User: This target shows a phenylalanine close to the end of its chain, in a flexible-looking tail beside two helices. It is an RNA polymerase alpha subunit C-terminal domain-containing protein from bacteria, and the binder is a nanobody. How does the starting design sit on it?
Target: MQASKPESEFLSLLAAPARRALEHNGITTLQRLSTYSEKDILQFHGMGPKSLPILRKALQENGLSFKS
Starting nanobody: QVQLVETGGGLVQAGGSLRLSCAASGRSLRNLVMAWFRQAPGTEREFVALILLLGTAIYADSVKGRFVISRDNDKNMAYLQMNSLKSEDTAIYYCGAVKGIPLADIGKTDAYDYWGQGTQVTVSS

Folding the sequences together gives this model.
């Protein structure tokens, strides 16, 4: 059981395939997520476009954004 | 629009401390990422530290453990507490701000929308 961290809580907002896609690629914090572009994220298996608004909002609440 | 004004610079002996302040006017800092950069003569402006909206701070390796960035949204201020100062810390220090920033861009000056005019810090040996 992984301990919940504030920077990884955004994962619980995703549907299971999208959550697994990020975890498989080692993206378990908002800081790590912010090093990727939206285009890069969409290329992960199991990641659909419906997850992007959720991820954008999570980043924005901390003052981060996707790589352009 | 936001205007940023740095204060607190000056001359200090090596090993000493200074606290820089960045006062904002025109809009609240509440939704802005705040950063400090510095520039020594003959060099480009380099990243020192930033603080995200929820208080997470990121530091350049050269200052980690010695400098502390903070913010006080009620006073519309950001701060840089500089301890254990070294001669290589001598520079003009600038505060910068932006609404949102990709982590890969935190060291790029063109990722920030607002800048102060800077405050000189001189560390004597």
């Amino acid at each position: 059981m992984q301990a919940s961290k504030p920077e990884s809580e955004f994962l619980s907002l995703l549907a299971a395939p999208a959550r697994r896609a990020l975890e498989h690629n080692g993206i378990t914090t908002l800081q790590r997520l912010s090093t990727y572009s939206e285009k890069d994220i969409l290329q992960f298996h199991g990641m659909g476009p419906k997850s992007l608004p959720i991820l954008r909002k999570a980043l924005q609440e901390n003052g981060l954004s996707f790589k352009s | 629009q936001v205007q940023l004004v740095e204060t607190g610079g000056g001359l200090v002996q090596a090993g000493g401390s200074l606290r820089l302040s960045c006062a904002a006017s025109g809009r609240s800092l509440r939704n802005l990422v705040m950063a400090w950069f510095r520039q020594a003569p003959g060099t480009e402006r380099e990243f020192v530290a930033l603080i995200l909206l929820l208080g997470t701070a990121i530091y350049a390796d050269s200052v980690k453990g010695r400098f502390v960035i903070s913010r006080d949204n009620d006073k519309n201020m950001a701060y840089l507490q500089m301890n254990s100062l070294k001669s290589e810390d001598t520079a003009i220090y600038y505060c910068g701000a932006v609404k949102g920033i990709p982590l890969a861009d935190i060291g790029k000056t063109d990722a920030y929308d607002y800048w102060g005019q800077g405050t000189q810090v001189t560390v004597s040996s």

Expert: That phenylalanine is the target's F66, in the loop G63 to S68. The site also takes in Q31, S34 and T35 on one helix and Q60, E61 and N62 on another. Structures and binding outcomes here are all computed predictions; nothing was measured. Both chains are numbered sequentially.

In the starting model, the binder's P102, in CDR3, covers F66 and K67. Its neighbor L103 rests on Q31, S34 and T35, while I101 pairs backbone to backbone with G63 and S65. From CDR2, L52 sits against N62 and L64, L53 pairs through its backbone with N62, and L54 leans on N62. V33, in CDR1, touches G63.

User: First round, at the edge of CDR2. Is binding to the target worse or better with T56H?

Expert: Neither; it is predicted to be unchanged. The binder's T56 only grazes the target's Q31, whereas H56 hydrogen-bonds to it and packs against it. The gain may count for little because it involves a single polar residue at the rim. The starting design remains the best design so far.

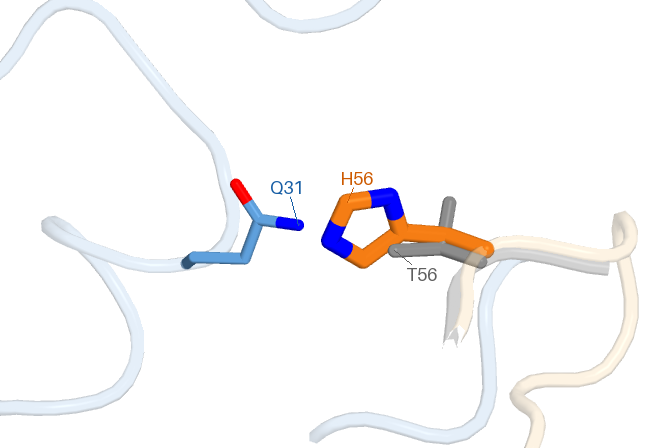
T56H beside the target's Q31, with the old side chain in gray, the new one in orange and target residues in blue. Dashes in these pictures mark polar contacts in a single prediction; the text goes by what most predictions agree on, which may be fewer bonds.

User: Now CDR3. Can you please tell me, is the L103Q variant better, worse, or the same as the best design so far for binding the target?

Expert: Worse, by prediction. L103 lies on Q31, S34 and T35 of the target, and its backbone hydrogen-bonds to S34. The model gives Q103 no dependable position, so its new contacts can't be read. A likely reason is that a polar amide replaces a greasy side chain in a packed spot. L103 stays.

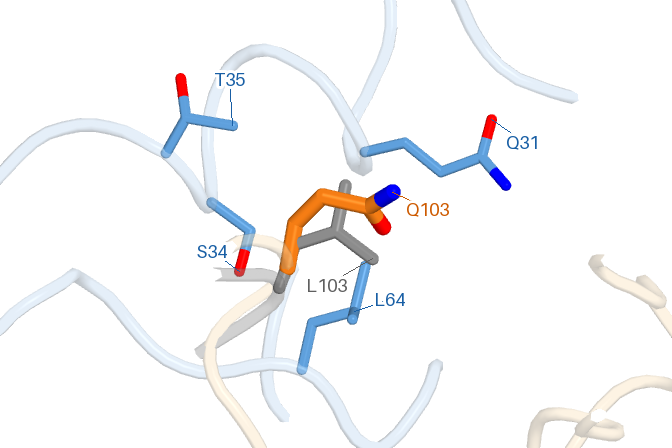
L103Q, with the target's Q31, S34, T35 and L64.

User: Next door, is this binder a worse binder after P102Q than the best design so far is?

Expert: No, it is expected to bind about the same. P102 covers the target's F66 and K67. Q102 gives that up for a hydrogen bond to S68, and T56 picks up one to E7. Meanwhile I101 loses its backbone bond to S65, and L103 loses its backbone bond to S34 and its packing there. The new polar contacts may roughly offset the losses. The design is not carried forward.

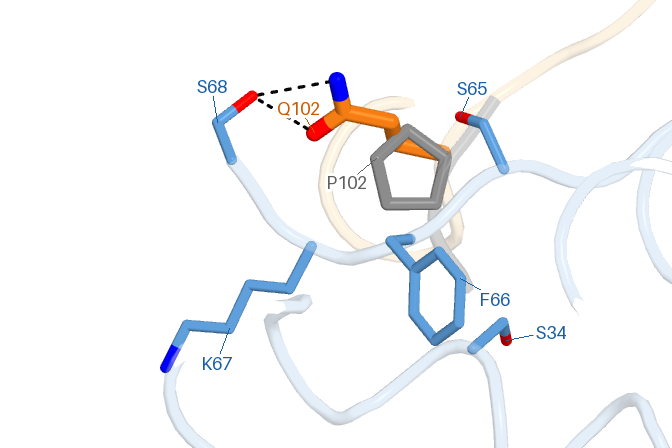
P102Q, with the target's S34, S65, F66, K67 and S68.

User: Back to position 103. Report the expected binding outcome of L103I relative to the best design so far.

Expert: Likely improved. I103 keeps every listed contact of L103: packing on the target's Q31, S34 and T35, and the backbone hydrogen bond to S34. The contacts therefore don't explain the gain; the different branching of isoleucine may simply suit the surface better. I103 is carried forward in the new best design so far.

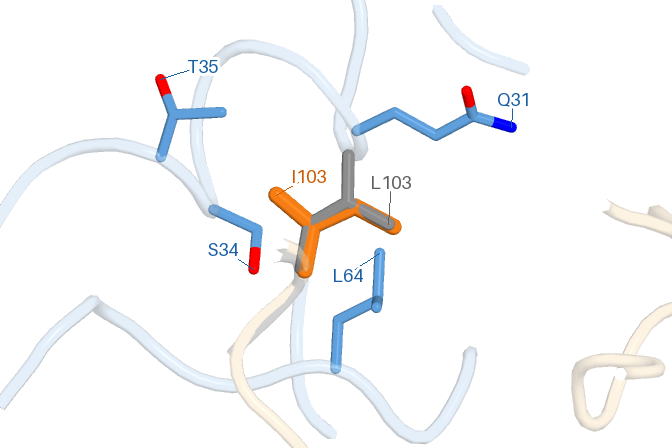
L103I, with the target's Q31, S34, T35 and L64.

User: On that design, two CDR2 mutations come together, L52Y and L53E. Is the pair likely to strengthen binding?

Expert: No, it probably weakens it, and by a large margin. L52 packs on the target's N62 and L64. L53 touches E61, N62 and G63 and shares a backbone pairing with N62. Neither replacement has a trustworthy modelled position. E53 would bring a negative charge near the target's negative E61, a plausible problem, but the pair can't show which mutation does the damage. Both leucines stay.

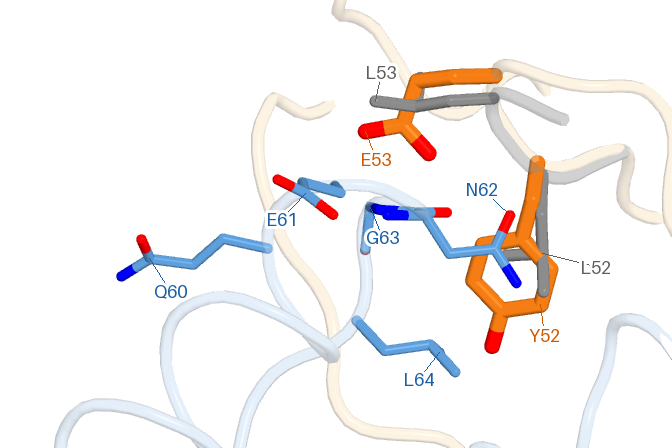
L52Y and L53E laid onto the earlier design's pose, with the target's Q60, E61, N62, G63 and L64.

User: What happens to binding of the target when the binder carries L54P?

Expert: Binding probably stays level. L54 packs on the target's N62 and hydrogen-bonds to it through its backbone. P54 keeps the packing but loses that bond, as expected of proline, which has no backbone N–H to offer. L52 also loses its contact with N62. Why these losses cost so little isn't clear from the contacts. L54 stays.

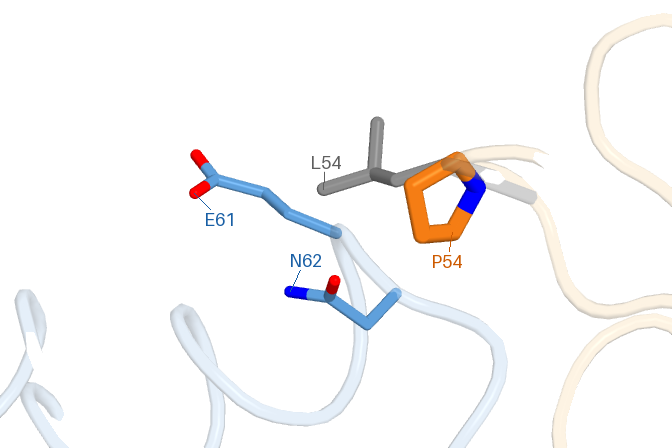
L54P, with the target's E61 and N62.

User: In CDR3, is binding to the target worse or better with G100M?

Expert: Better, by prediction. G100 has no side chain and only brushes the target's G63 and S65. M100 packs on Q60, G63 and S65, so the likely reason is added nonpolar contact where there was almost none. M100 joins I103 in the new best design so far.

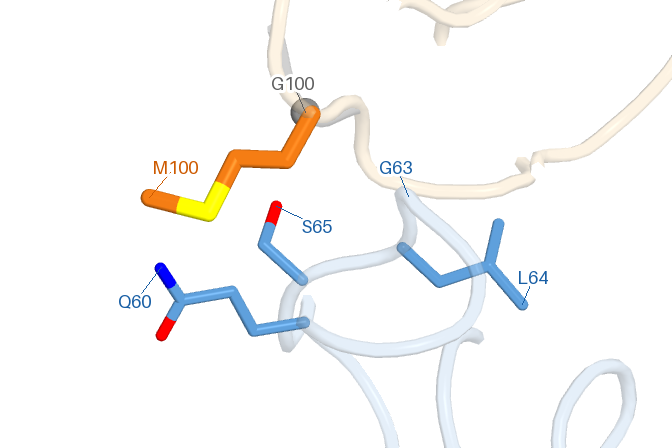
G100M, with the target's Q60, G63, L64 and S65.

User: Can you please tell me, is the variant carrying K99G and P102T better, worse, or the same as the best design so far for binding the target?

Expert: Worse, by prediction. Position 99 grazes the target's G63 either way. P102 packs on F66; T102 instead hydrogen-bonds to S34, both to its side chain and to its backbone, and M100 gains contact with L64. So the model trades cover on F66 for polar contacts that don't appear to repay it. Since K99G also removes a positive charge, the blame can't be assigned. Neither mutation is kept.

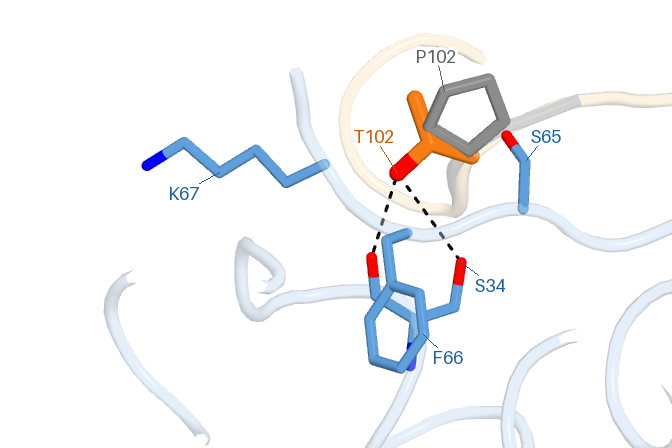
P102T, with the target's S34, S65, F66 and K67.

User: Is this binder a worse binder after L54M plus I103L than the best design so far is?

Expert: Yes, it is predicted to bind worse. M54 still packs on the target's N62 and keeps its backbone bond there. L103 likewise keeps I103's packing on Q31, S34 and T35 and its backbone bond to S34. The contacts don't explain the drop. Returning to leucine at 103 fits the earlier preference for isoleucine, but L54M may contribute too. L54 and I103 stay.

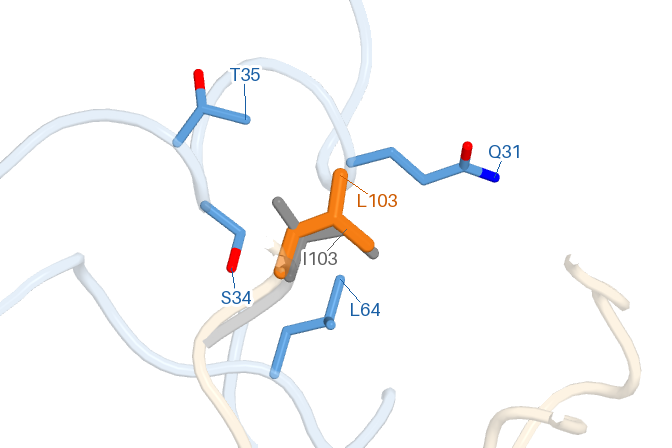
I103L, with the target's Q31, S34, T35 and L64.

User: Report the expected binding outcome of M100P with P102T relative to the best design so far.

Expert: Likely impaired. M100 packs on the target's Q60, G63 and S65, while P100 reaches only S65. T102 swaps P102's packing on F66 for hydrogen bonds to S34 and contact with K67. L53 gains a backbone bond to N62, and K99 now packs on G63. The smaller nonpolar surface at 100 is a plausible cause, though the two mutations aren't separated. Both are dropped.

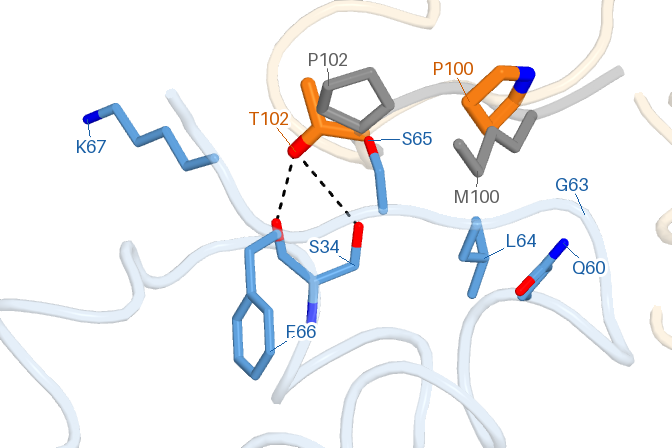
M100P and P102T, with the target's S34, Q60, G63, L64, S65, F66 and K67.

User: Are L52M and I101L, taken together, likely to strengthen binding?

Expert: No, they probably weaken it severely. L52 sits on the target's N62 and L64, and I101 pairs backbone to backbone with G63 and S65. The model places neither M52 nor L101 reliably. Both replacements are still nonpolar, so greasiness alone may not be enough here; shape could matter. Which one is responsible stays open, and both originals remain.

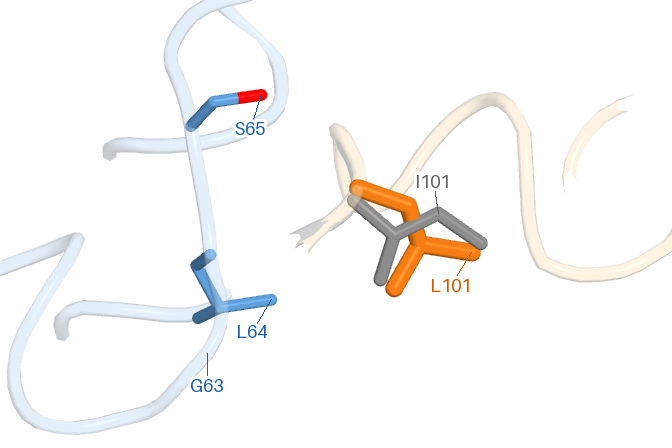
I101L, with the target's G63, L64 and S65.

User: What happens to binding of the target when the binder carries L52I and I103P?

Expert: Binding probably deteriorates, again by a large margin. L52's contacts with the target's N62 and L64 are at stake, along with I103's packing on Q31, S34 and T35 and its backbone bond to S34. Neither new residue gets a dependable position. Proline at 103 is a smaller, rigid replacement, which may hurt, but L52I changes too. The best design so far stands.

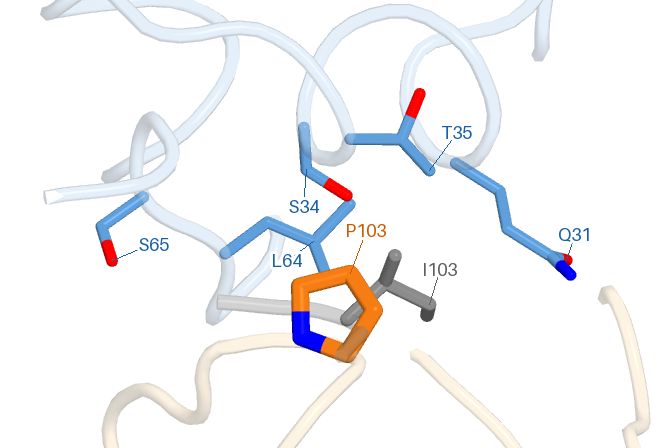
I103P, with the target's Q31, S34, T35, L64 and S65.

User: Position 52 on its own, then. Is binding to the target worse or better with L52F?

Expert: Worse, and by a large predicted margin. This time the mutation is isolated. F52 still packs on the target's N62 and L64, just as L52 does, so the contact list doesn't account for the loss. A bulky, flat aromatic ring may fit poorly where leucine sits. L52 stays.

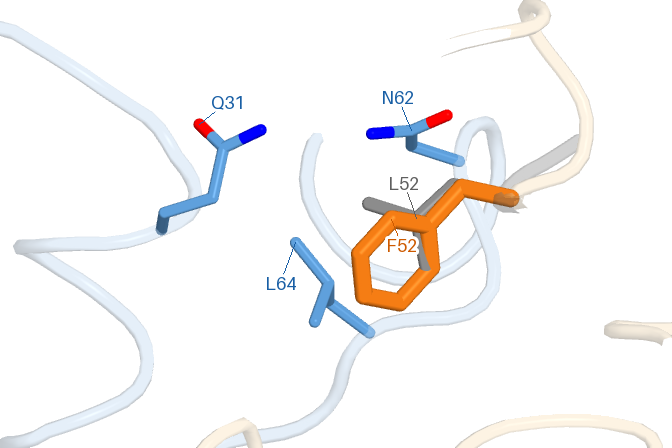
L52F, with the target's Q31, N62 and L64.

User: Can you please tell me, is the variant with L54R and A104L better, worse, or the same as the best design so far for binding the target?

Expert: Better, by a large predicted margin. R54 keeps L54's packing on the target's N62 and its backbone bond there. It also places a positive charge near the negative E61, which may help, though no direct contact with E61 is listed. A104 has no steady target contact, while L104 packs on T35. The pair doesn't reveal how the gain divides. Both are carried forward in the new best design so far, with M100 and I103.

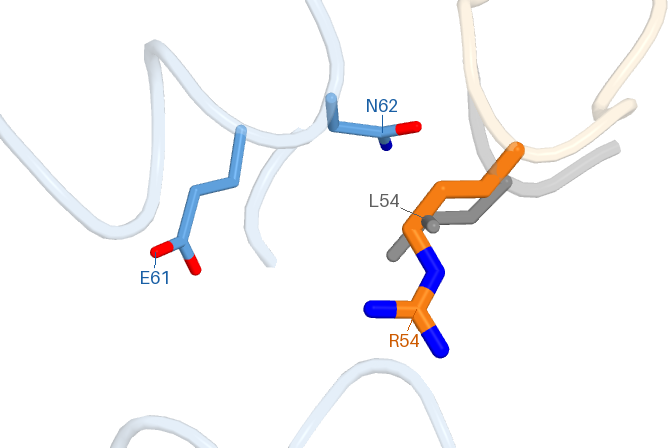
L54R, with the target's E61 and N62.

User: Is this binder a worse binder after M100T and I103Y than the best design so far is?

Expert: No, it is predicted to bind about the same. T100 packs on the target's Q60, G63 and L64, where M100 reaches Q60, G63 and S65. Y103 touches Q31, S34 and T35, where I103 touches S34, T35 and L64; the backbone bond to S34 survives. Broadly similar contact may explain the level result, though opposing effects could be hidden. M100 and I103 stay.

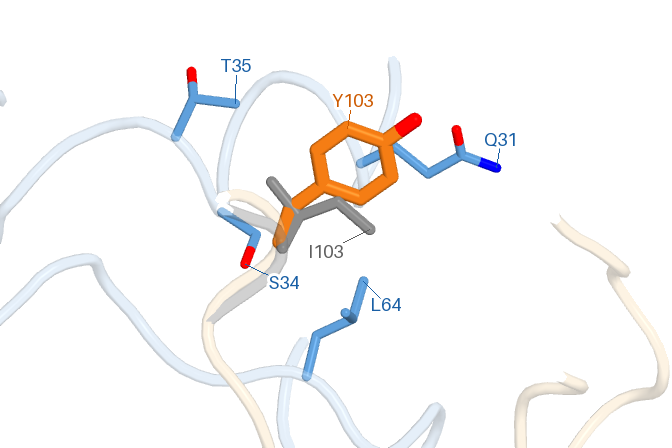
I103Y, with the target's Q31, S34, T35 and L64.

User: Report the expected binding outcome of P102K plus D105V relative to the best design so far.

Expert: Likely impaired, and heavily. P102's packing on the target's F66 and K67 gives way to K102's hydrogen bonds to S65 and the backbone of F66. D105 loses its faint touch on S68. Elsewhere, M100 gains L64, but L52 loses its packing on N62, and the backbone bonds from R54 to N62 and from I103 to S34 disappear. Adding a positive charge and removing a negative one near the target's K67 is a plausible cause, shared between the two mutations. Neither is kept.

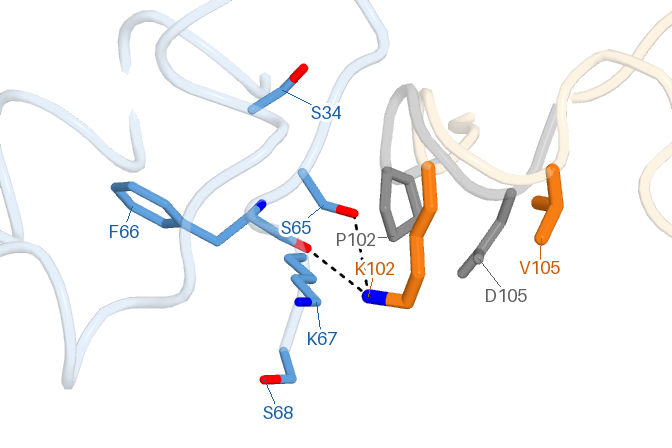
P102K and D105V, with the target's S34, S65, F66, K67 and S68.

User: Is I101V likely to strengthen binding?

Expert: No, it is probably neutral. V101 keeps both backbone pairings, with the target's G63 and S65. As those bonds don't use the side chain, trimming it slightly may matter little. I101 stays.

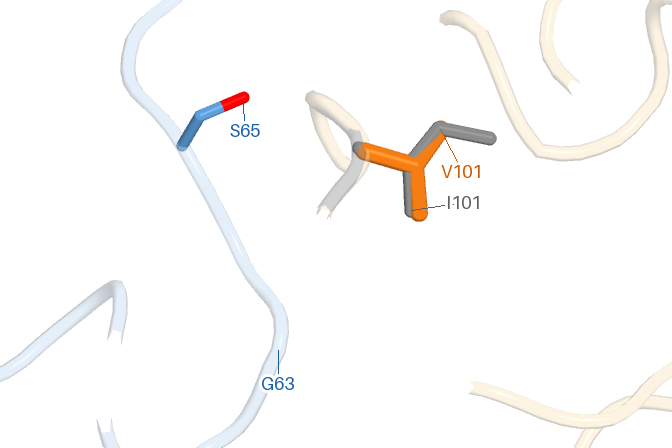
I101V, with the target's G63 and S65.

User: What happens to binding of the target when the binder carries M100G and L104D?

Expert: Binding probably deteriorates. M100's packing on the target's Q60, G63 and S65 shrinks to G100's light touch on G63 and S65. L104 packs on T35, but D104 scarcely meets it. Losing nonpolar contact at both places is the likely reason, with the shares unknown. The best design so far is unchanged.

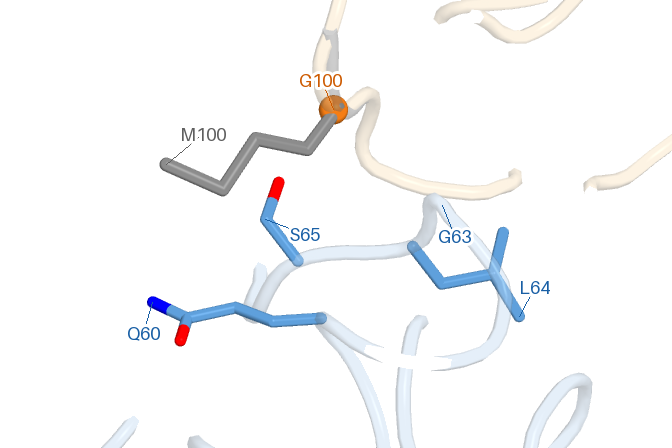
M100G, with the target's Q60, G63, L64 and S65.

User: Which design is best overall?

Expert: The one carrying L54R, G100M, L103I and A104L, predicted to bind far better than the start.
Final nanobody: QVQLVETGGGLVQAGGSLRLSCAASGRSLRNLVMAWFRQAPGTEREFVALILLRGTAIYADSVKGRFVISRDNDKNMAYLQMNSLKSEDTAIYYCGAVKMIPILDIGKTDAYDYWGQGTQVTVSS

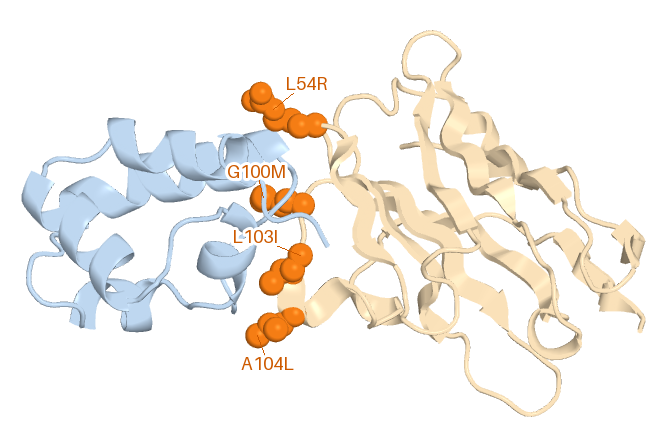
The whole final complex, target in pale blue and binder in pale orange, with the changed side chains as orange spheres.

User: So what does this target want from a binder?

Expert: The predictions favor a CDR2 and CDR3 surface that is mostly nonpolar, held by backbone bonds to the target's N62, G63, S65 and S34. Keep leucine at 52, against N62 and L64: phenylalanine alone is predicted to be very costly, and every pair that changes this residue fares as badly. Keep L53 too, and avoid a negative charge there, near E61, though that evidence comes from a pair.

At 54, arginine is favored near E61, with its credit shared with L104. At 100, a side chain that covers Q60 and G63 looks better than glycine; methionine is supported on its own, and threonine holds level alongside Y103. At 101, isoleucine or valine keeps the backbone pairing.

At 103, isoleucine is the favored choice against S34, T35 and L64; avoid glutamine, and be wary of proline. At 104, leucine toward T35 looks preferable to aspartate, again from paired changes. At 102, proline over F66 and K67 is the safe choice: glutamine is tolerated, threonine appears only in weaker pairs, and lysine beside K67 is best avoided. Finally, don't count on extra hydrogen bonds alone, since several appear here without any predicted gain.